The target is a putative fructose-specific IIA component of the PTS system: MGVKIDFLSISNMDLNTKEEAILQLVNVLEKADYLADKSLFEQAILERERTLSTYIGHEIGLPHAQSSGVKEPCVVVGKLSKPVKWTTENEYVQIVFLIAVPEDNQNNLHLKVLSNLARLLMHEDFRMKLSELDDTATVALLNKSVKEDN

The starting design is a minibinder of 74 residues: MTKEEARKRLLDLIERVKNNKDYVKGATQTAILMLRFILWLLENGGIGVEDAIEDRNYIKKELKKALKEARAKQ

Computed backbone of the complex, before any changes:
Amino acid sequence: MGVKIDFLSISNMDLNTKEEAILQLVNVLEKADYLADKSLFEQAILERERTLSTYIGHEIGLPHAQSSGVKEPCVVVGKLSKPVKWTTENEYVQIVFLIAVPEDNQNNLHLKVLSNLARLLMHEDFRMKLSELDDTATVALLNKSVKEDN
Amino acid sequence: MTKEEARKRLLDLIERVKNNKDYVKGATQTAILMLRFILWLLENGGIGVEDAIEDRNYIKKELKKALKEARAKQ
């Protein structure tokens, strides 16, 4: 059984840059007590994004990192009030899935949920449903769609 | 299959997609990034070999559908 990966959601993020969006979502993790070291995680996730943008198409970004600054795994869904430039090639994001993973993750079940999420994001109907939902409904949909029920 | 074999299959598919003659920037880019994300999960011990290969095959299938649809719209 192990610790489940948690989903958080925030909407109406009025930001101008990719970095502002990432940092605001990291603040959500910090306030919810998912981080042992905020600065360490910020550095890891910004460096990962700088190496190769996590724009996956369809106005969705997946900034992600594994860091010892993360206490427990979590995904934060951020819905931006307007599209924000994510790449130097004028590709824009309006929904961000910020993914935080501890460095010594011994519970593979948490990361299997992320594999399931990746599959779902390939489907237009799932992406459209997510874009229309409020925060509570977004978290409920994600928990239903990517986690196994007993 | 071994983890190293699965890793190689993911990397091989990424390379084939990058070099595909029918490359369509949006659809191909999406597939490459998703394959790299699955590779990241495999490398960090978050998914097993069987799940990684299943995901690889799923992404490949979805890419083929997207490329087919993109060509039909041209």
């Amino acid at each position: 059984m192990g610790v489940k990966i948690d989903f958080l959601s925030i909407s109406n993020m009025d930001l101008n840059t990719k970095e502002e969006a990432i940092l605001q979502l990291v603040n959500v993790l910090e306030k919810a007590d998912y981080l042992a070291d905020k600065s360490l995680f910020e550095q890891a996730i910004l460096e990962r994004e700088r190496t190769l943008s996590t724009y996956i198409g369809h106005e969705i970004g997946l900034p992600h990192a594994q860091s010892s600054g993360v206490k427990e795994p979590c995904v934060v869904v951020g819905k931006l009030s307007k599209p924000v430039k994510w790449t130097t090639e004028n590709e824009y994001v309006q929904i961000v899935f910020l993914i935080a993973v501890p460095e010594d993750n011994q519970n593979n079940l948490h990361l299997k949920v992320l594999s399931n999420l990746a599959r779902l994001l390939m489907h237009e109907d799932f992406r459209m449903k997510l874009s229309e939902l409020d925060d509570t409904a977004t978290v409920a949909l994600l928990n239903k769609s990517v986690k196994e029920d007993n | 299959m071994t983890k190293e074999e699965a890793r190689k299959r993911l990397l091989d598919l990424i390379e084939r997609v990058k070099n595909n003659k029918d490359y369509v920037k949006g659809a191909t880019q999406t597939a490459i990034l998703m394959l790299r994300f699955i590779l990241w999960l495999l490398e960090n011990g978050g998914i097993g070999v069987e799940d990684a290969i299943e995901d690889r095959n799923y992404i490949k299938k979805e890419l083929k559908k997207a490329l087919k649809e993109a060509r039909a719209k041209q």

The target site combines a helical face (L114, S115, A118, R119, L121, M122), strand residues (H64, A65, Q66, I99, V101) and loops carrying L52, I56, H58 and L111. The binder lays its second helix across this surface, while its third helix meets the target's K112, S115, R119 and H123. Every structure and outcome described here is computed, and none is measured.

## Round 1: W40→L

The binder mutation W40→L ranks far worse than the starting design, which is the first baseline. The tryptophan, on helix 2, rests against the target's H64, A65, Q66 and V101. With leucine the model cannot place the binder reliably, perhaps because the smaller side chain covers too little of this patch.

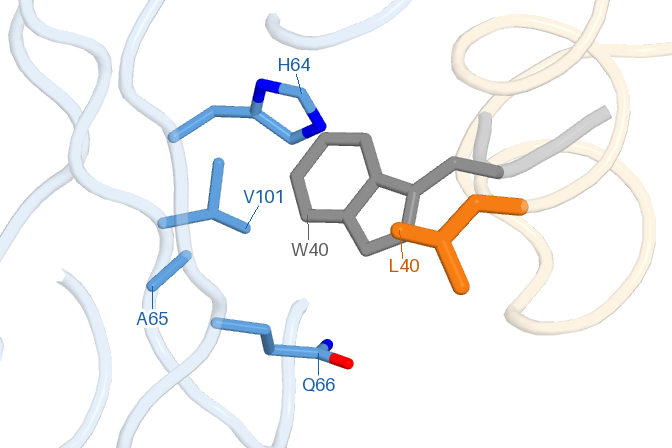
W40→L laid onto the baseline pose, with the old side chain gray, the new one orange and target H64, A65, Q66 and V101 blue. Here and below, any dashes link polar atoms that lie close in one sampled model; some don't hold up in repeat predictions, and the text doesn't count them.

## Round 2: W40→V

W40→V also underperforms badly in silico, and no dependable complex is predicted. Valine is shorter still and less suited to a helix, so it probably cannot span the strand residues that tryptophan covers. W40 stays.

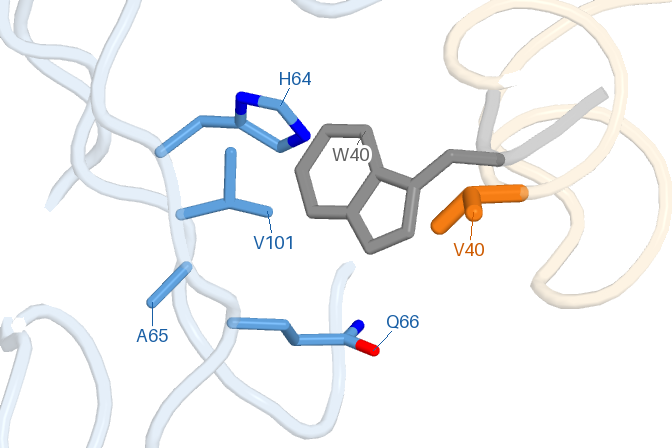
W40→V laid onto the baseline pose beside target H64, A65, Q66 and V101.

## Round 3: M34→K and D51→Q

With M34→K and D51→Q together, computed binding drops steeply. In the baseline, M34 on helix 2 sits among the target's I56, A118, L121 and M122, and D51 on helix 3 forms a salt bridge with target K112. The variant has no convincing binding mode. Burying lysine in a nonpolar pocket is a plausible cause, but neither mutation is tested alone.

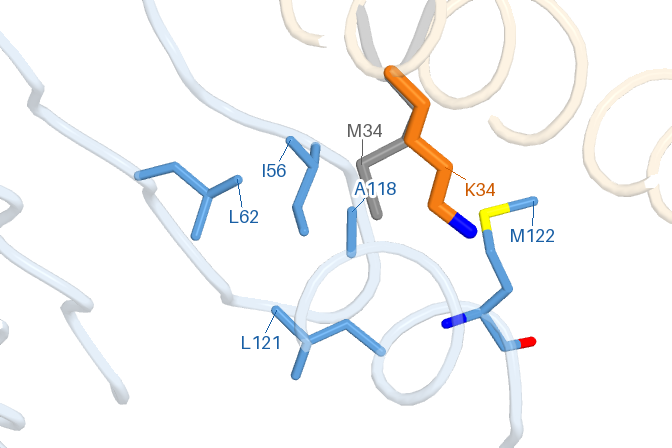
M34→K laid onto the baseline pose among target I56, L62, A118, L121 and M122.

## Round 4: E54→D

E54→D ranks far better and becomes the baseline. The glutamate on helix 3 lies against target R119 and forms a salt bridge with it. Aspartate keeps the charge on a shorter side chain and hardly reaches the arginine. The contacts do not explain the gain.

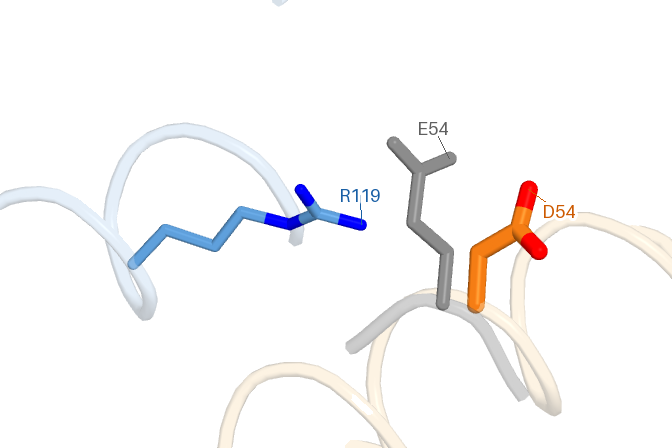
E54→D beside target R119.

## Round 5: G46→I

G46→I outperforms the baseline in silico and is carried forward. The glycine, in the loop between helices 2 and 3, offers only a backbone hydrogen bond to target L111. Isoleucine keeps it, bonds to the backbone of target H110 as well, and rests its side chain on V101 and L111. Covering these nonpolar residues probably helps anchor the loop.

Elsewhere, binder T30 gains a hydrogen bond to target H58 and binder D55 settles against S115, while binder F37, W40 and L41 lose their packing with target L114, V101 and L111, respectively.

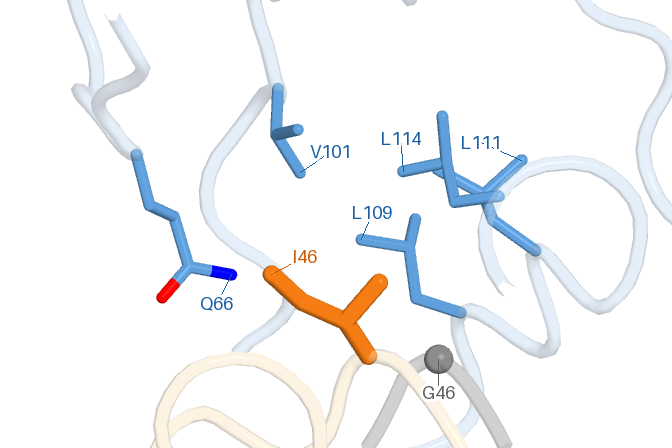
G46→I with target Q66, V101, L109, L111 and L114.

## Round 6: L63→Y

L63→Y is predicted to be harmless but no help, so the baseline stands. Neither side chain at this helix 3 position holds a contact with the target, although the neighbouring binder E62 now leans on target M122.

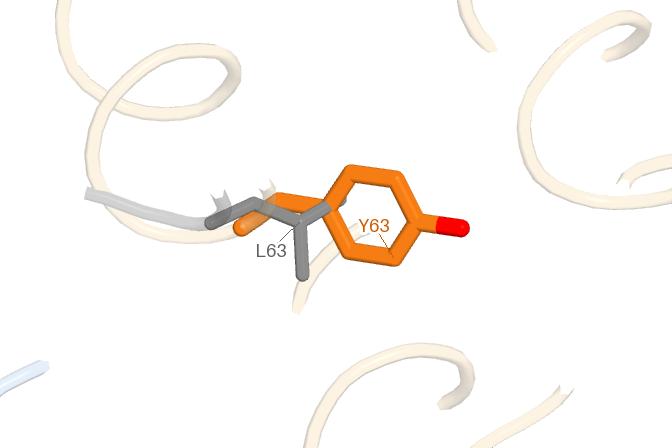
L63→Y, with no target residue near enough to draw.

## Round 7: N44→T

Computed binding is about unchanged by N44→T, which is not kept. At the end of helix 2, a hydrogen bond from the binder's backbone to target Q66 gives way to packing against the same residue, apparently an even trade.

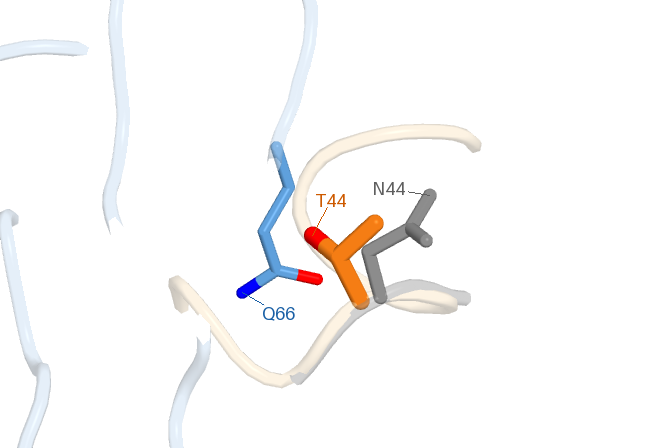
N44→T next to target Q66.

## Round 8: I47→E

I47→E makes the design far less likely to bind, by the model. This loop isoleucine only grazes the target's L111, K112 and S115, yet with glutamate the prediction finds no settled placement. Such light contacts do not account for the loss; the isoleucine may instead support the shape of the binder's loop.

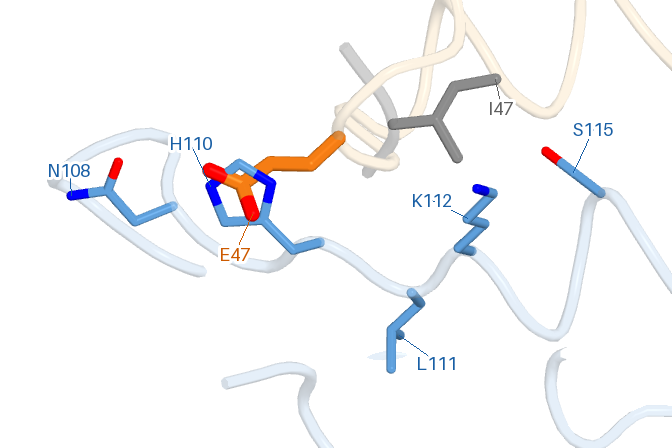
I47→E laid onto the baseline pose near target N108, H110, L111, K112 and S115.

## Round 9: I46→E

I46→E ranks far worse than the baseline. Isoleucine covers the target's V101 and L111, whereas the glutamate variant yields no trustworthy complex. Since glycine is tolerated here, lost packing alone seems insufficient, and the likelier problem is a charge pressed against a nonpolar surface.

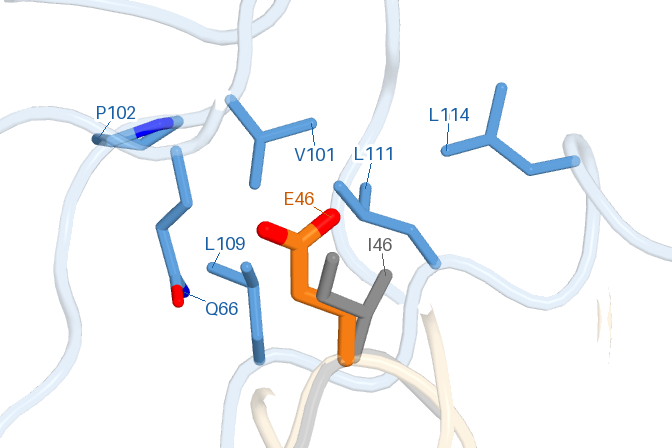
I46→E laid onto the baseline pose near target Q66, V101, L111 and L114.

## Round 10: I47→N

I47→N is predicted to be very harmful. In place of isoleucine's light touch on target L111, K112 and S115, the whole docking becomes uncertain. Asparagine is neutral, so charge cannot explain both results at position 47, and a need for hydrophobic bulk fits them better.

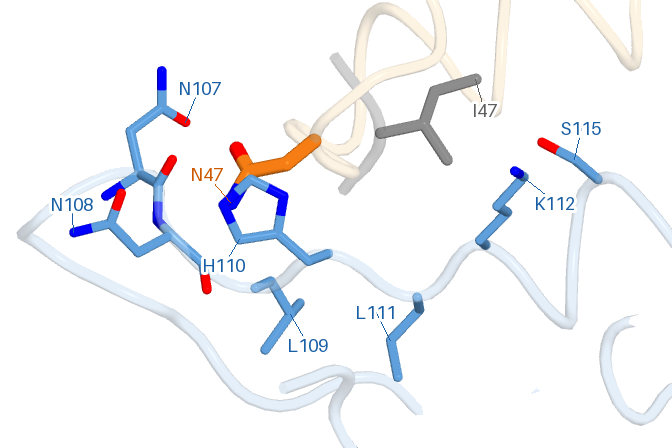
I47→N laid onto the baseline pose near target N108, L111, K112 and S115.

## Round 11: L33→G and M34→L

Computed binding goes up with L33→G and M34→L, and both join the baseline. On helix 2, L33 lies against target I56, while glycine only brushes Y55 and I56. L34 retains methionine's contacts with target I56, A118 and M122 and reaches L121, which methionine touches in the starting design but no longer in the baseline.

Binder G26 also gains a backbone hydrogen bond to target H58, and binder T30 and R36 meet target M122 and L52, respectively. Leucine may fit the pocket better, or glycine may let the helix sit closer; their effects cannot be separated.

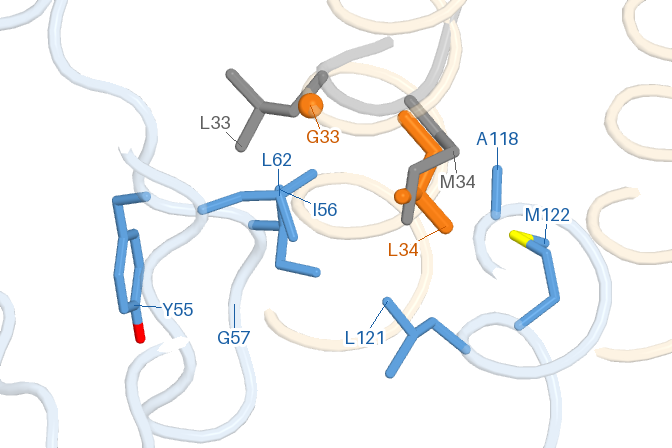
L33→G and M34→L with target Y55, I56, A118, L121 and M122.

## Round 12: R36→F and I46→V

The pair R36→F and I46→V ranks level with the baseline and is left out. Phenylalanine on helix 2 rests on target L52, as arginine does. Valine keeps the packing and backbone bond with target L111 but loses V101, and binder N44 gains a backbone hydrogen bond to target Q66. Both mutations may be tolerated, or their effects may cancel.

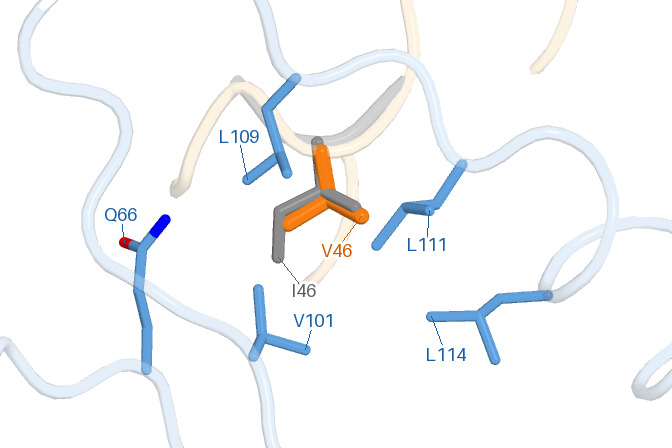
I46→V with target Q66, V101, L109, L111 and L114.

## Round 13: Y58→E

Y58→E underperforms in silico. The helix 3 tyrosine lies along target R119 and hydrogen-bonds to H123. Glutamate still touches R119 but loses the bond, and new contacts from binder A31 to target M122 and binder I38 to target A118 do not compensate. Tyrosine's reach seems to matter more than a charge complementary to the arginine.

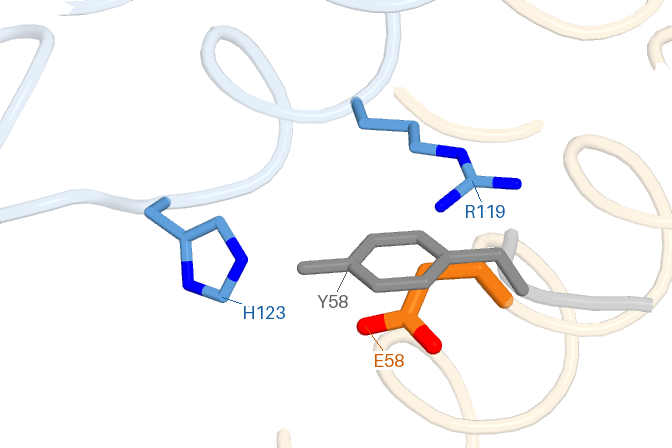
Y58→E beside target R119 and H123.

## Round 14: G26→L

By the model, G26→L leaves the design less likely to bind. Glycine, early in helix 2, hydrogen-bonds through its backbone to target H58. Leucine replaces that bond with packing, which suggests that its bulk holds the backbone away from the histidine.

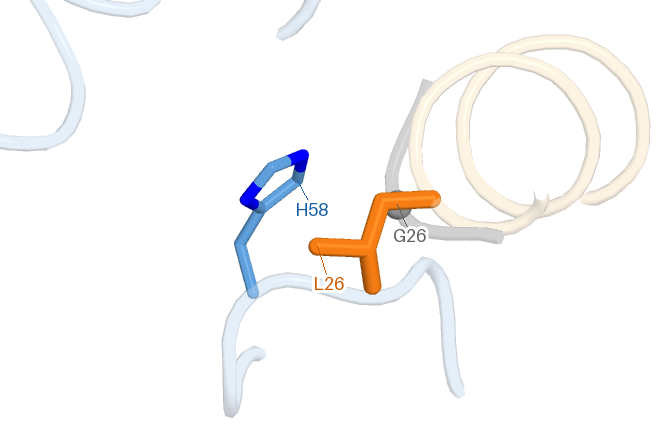
G26→L next to target H58.

## Round 15: W40→Y

W40→Y ranks about the same, and the baseline keeps tryptophan. Tyrosine preserves the packing on target H64 and A65, gives up V101, reaches R48 and hydrogen-bonds to the backbone of Q66. Taken with leucine and valine, both tried on an earlier baseline, this suggests that the patch suits a broad aromatic ring.

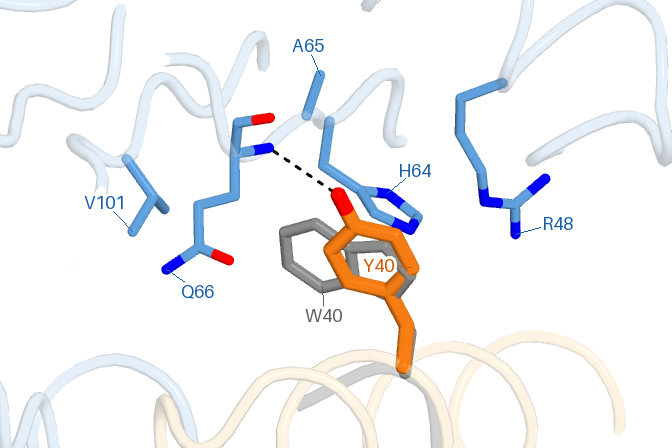
W40→Y with target R48, H64, A65, Q66 and V101.

## Round 16: D51→P

D51→P is predicted to be neutral and is not adopted. In this baseline the aspartate rests against target K112 without a salt bridge, and proline makes no lasting contact. The interaction looks dispensable, which points toward M34→K as the trouble in round 3 without proving it.

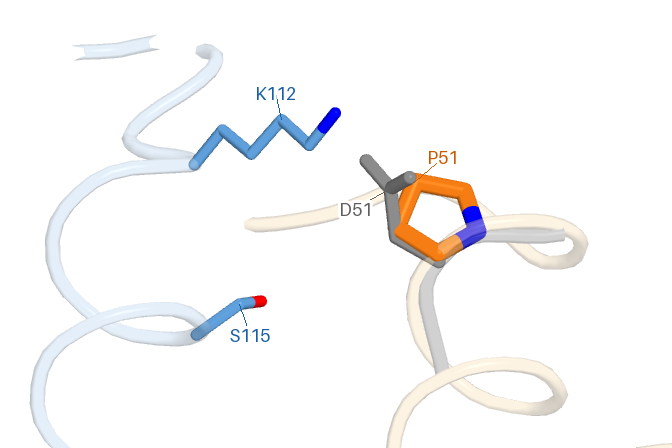
D51→P near target K112 and S115.

## Round 17: D12→E

Computed binding holds steady with D12→E, and the baseline is unchanged. Neither acid at this helix 1 position engages the target, consistent with so little effect.

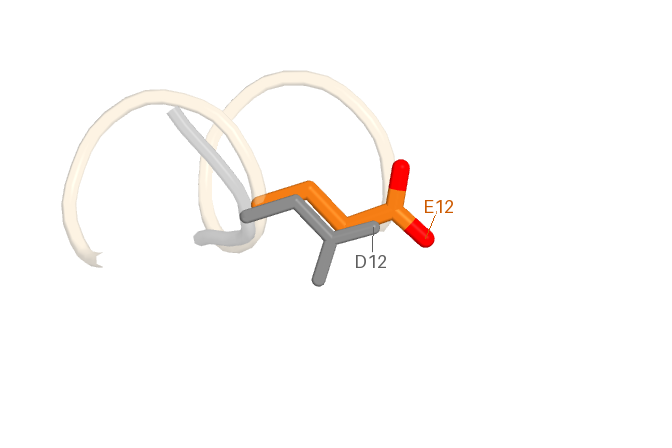
D12→E, with no target residue close enough to show.

## The final design and what the predictions favor

The best design overall is the baseline set in round 11: MTKEEARKRLLDLIERVKNNKDYVKGATQTAIGLLRFILWLLENGIIGVEDAIDDRNYIKKELKKALKEARAKQ

It carries L33→G, M34→L, G46→I and E54→D, ranks far better than the start, and has a confidently predicted interface.

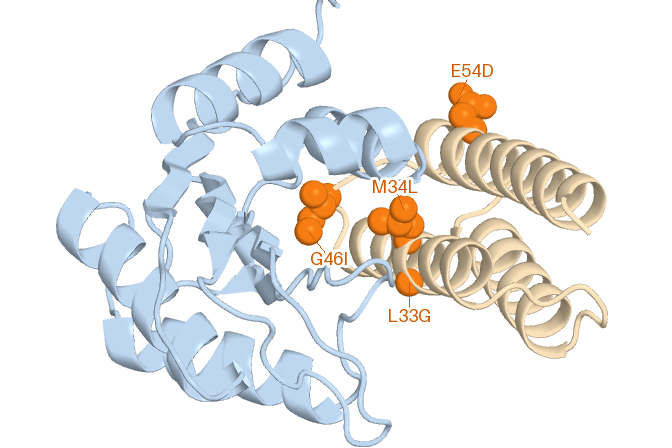
The final complex, with the target pale blue, the binder pale orange and side chains that differ from the start as orange spheres.

The predictions favor a hydrophobic core on binder helix 2. Position 34 suits a nonpolar side chain such as leucine among target I56, A118, L121 and M122. Position 40 suits tryptophan or tyrosine over target H64, A65 and Q66. Between them, binder F37, which is never varied, contacts target L62, H64, I99, L114 and A118.

Around this core, they favor isoleucine at binder position 46, against target V101 and L111, and at position 47 beside it. Glycine is preferred at 26, where the backbone bonds to target H58, and tyrosine at 58, which reaches target H123. Aspartate outranks glutamate at 54, while the unvaried binder D55 supplies the salt bridge to target R119.

Binder positions 12, 44, 51 and 63 accept the single mutations tried. The predictions argue against leucine or valine at 40, an acid at 46 or 58, polar residues at 47, bulk at 26 and, less certainly, a charge at 34.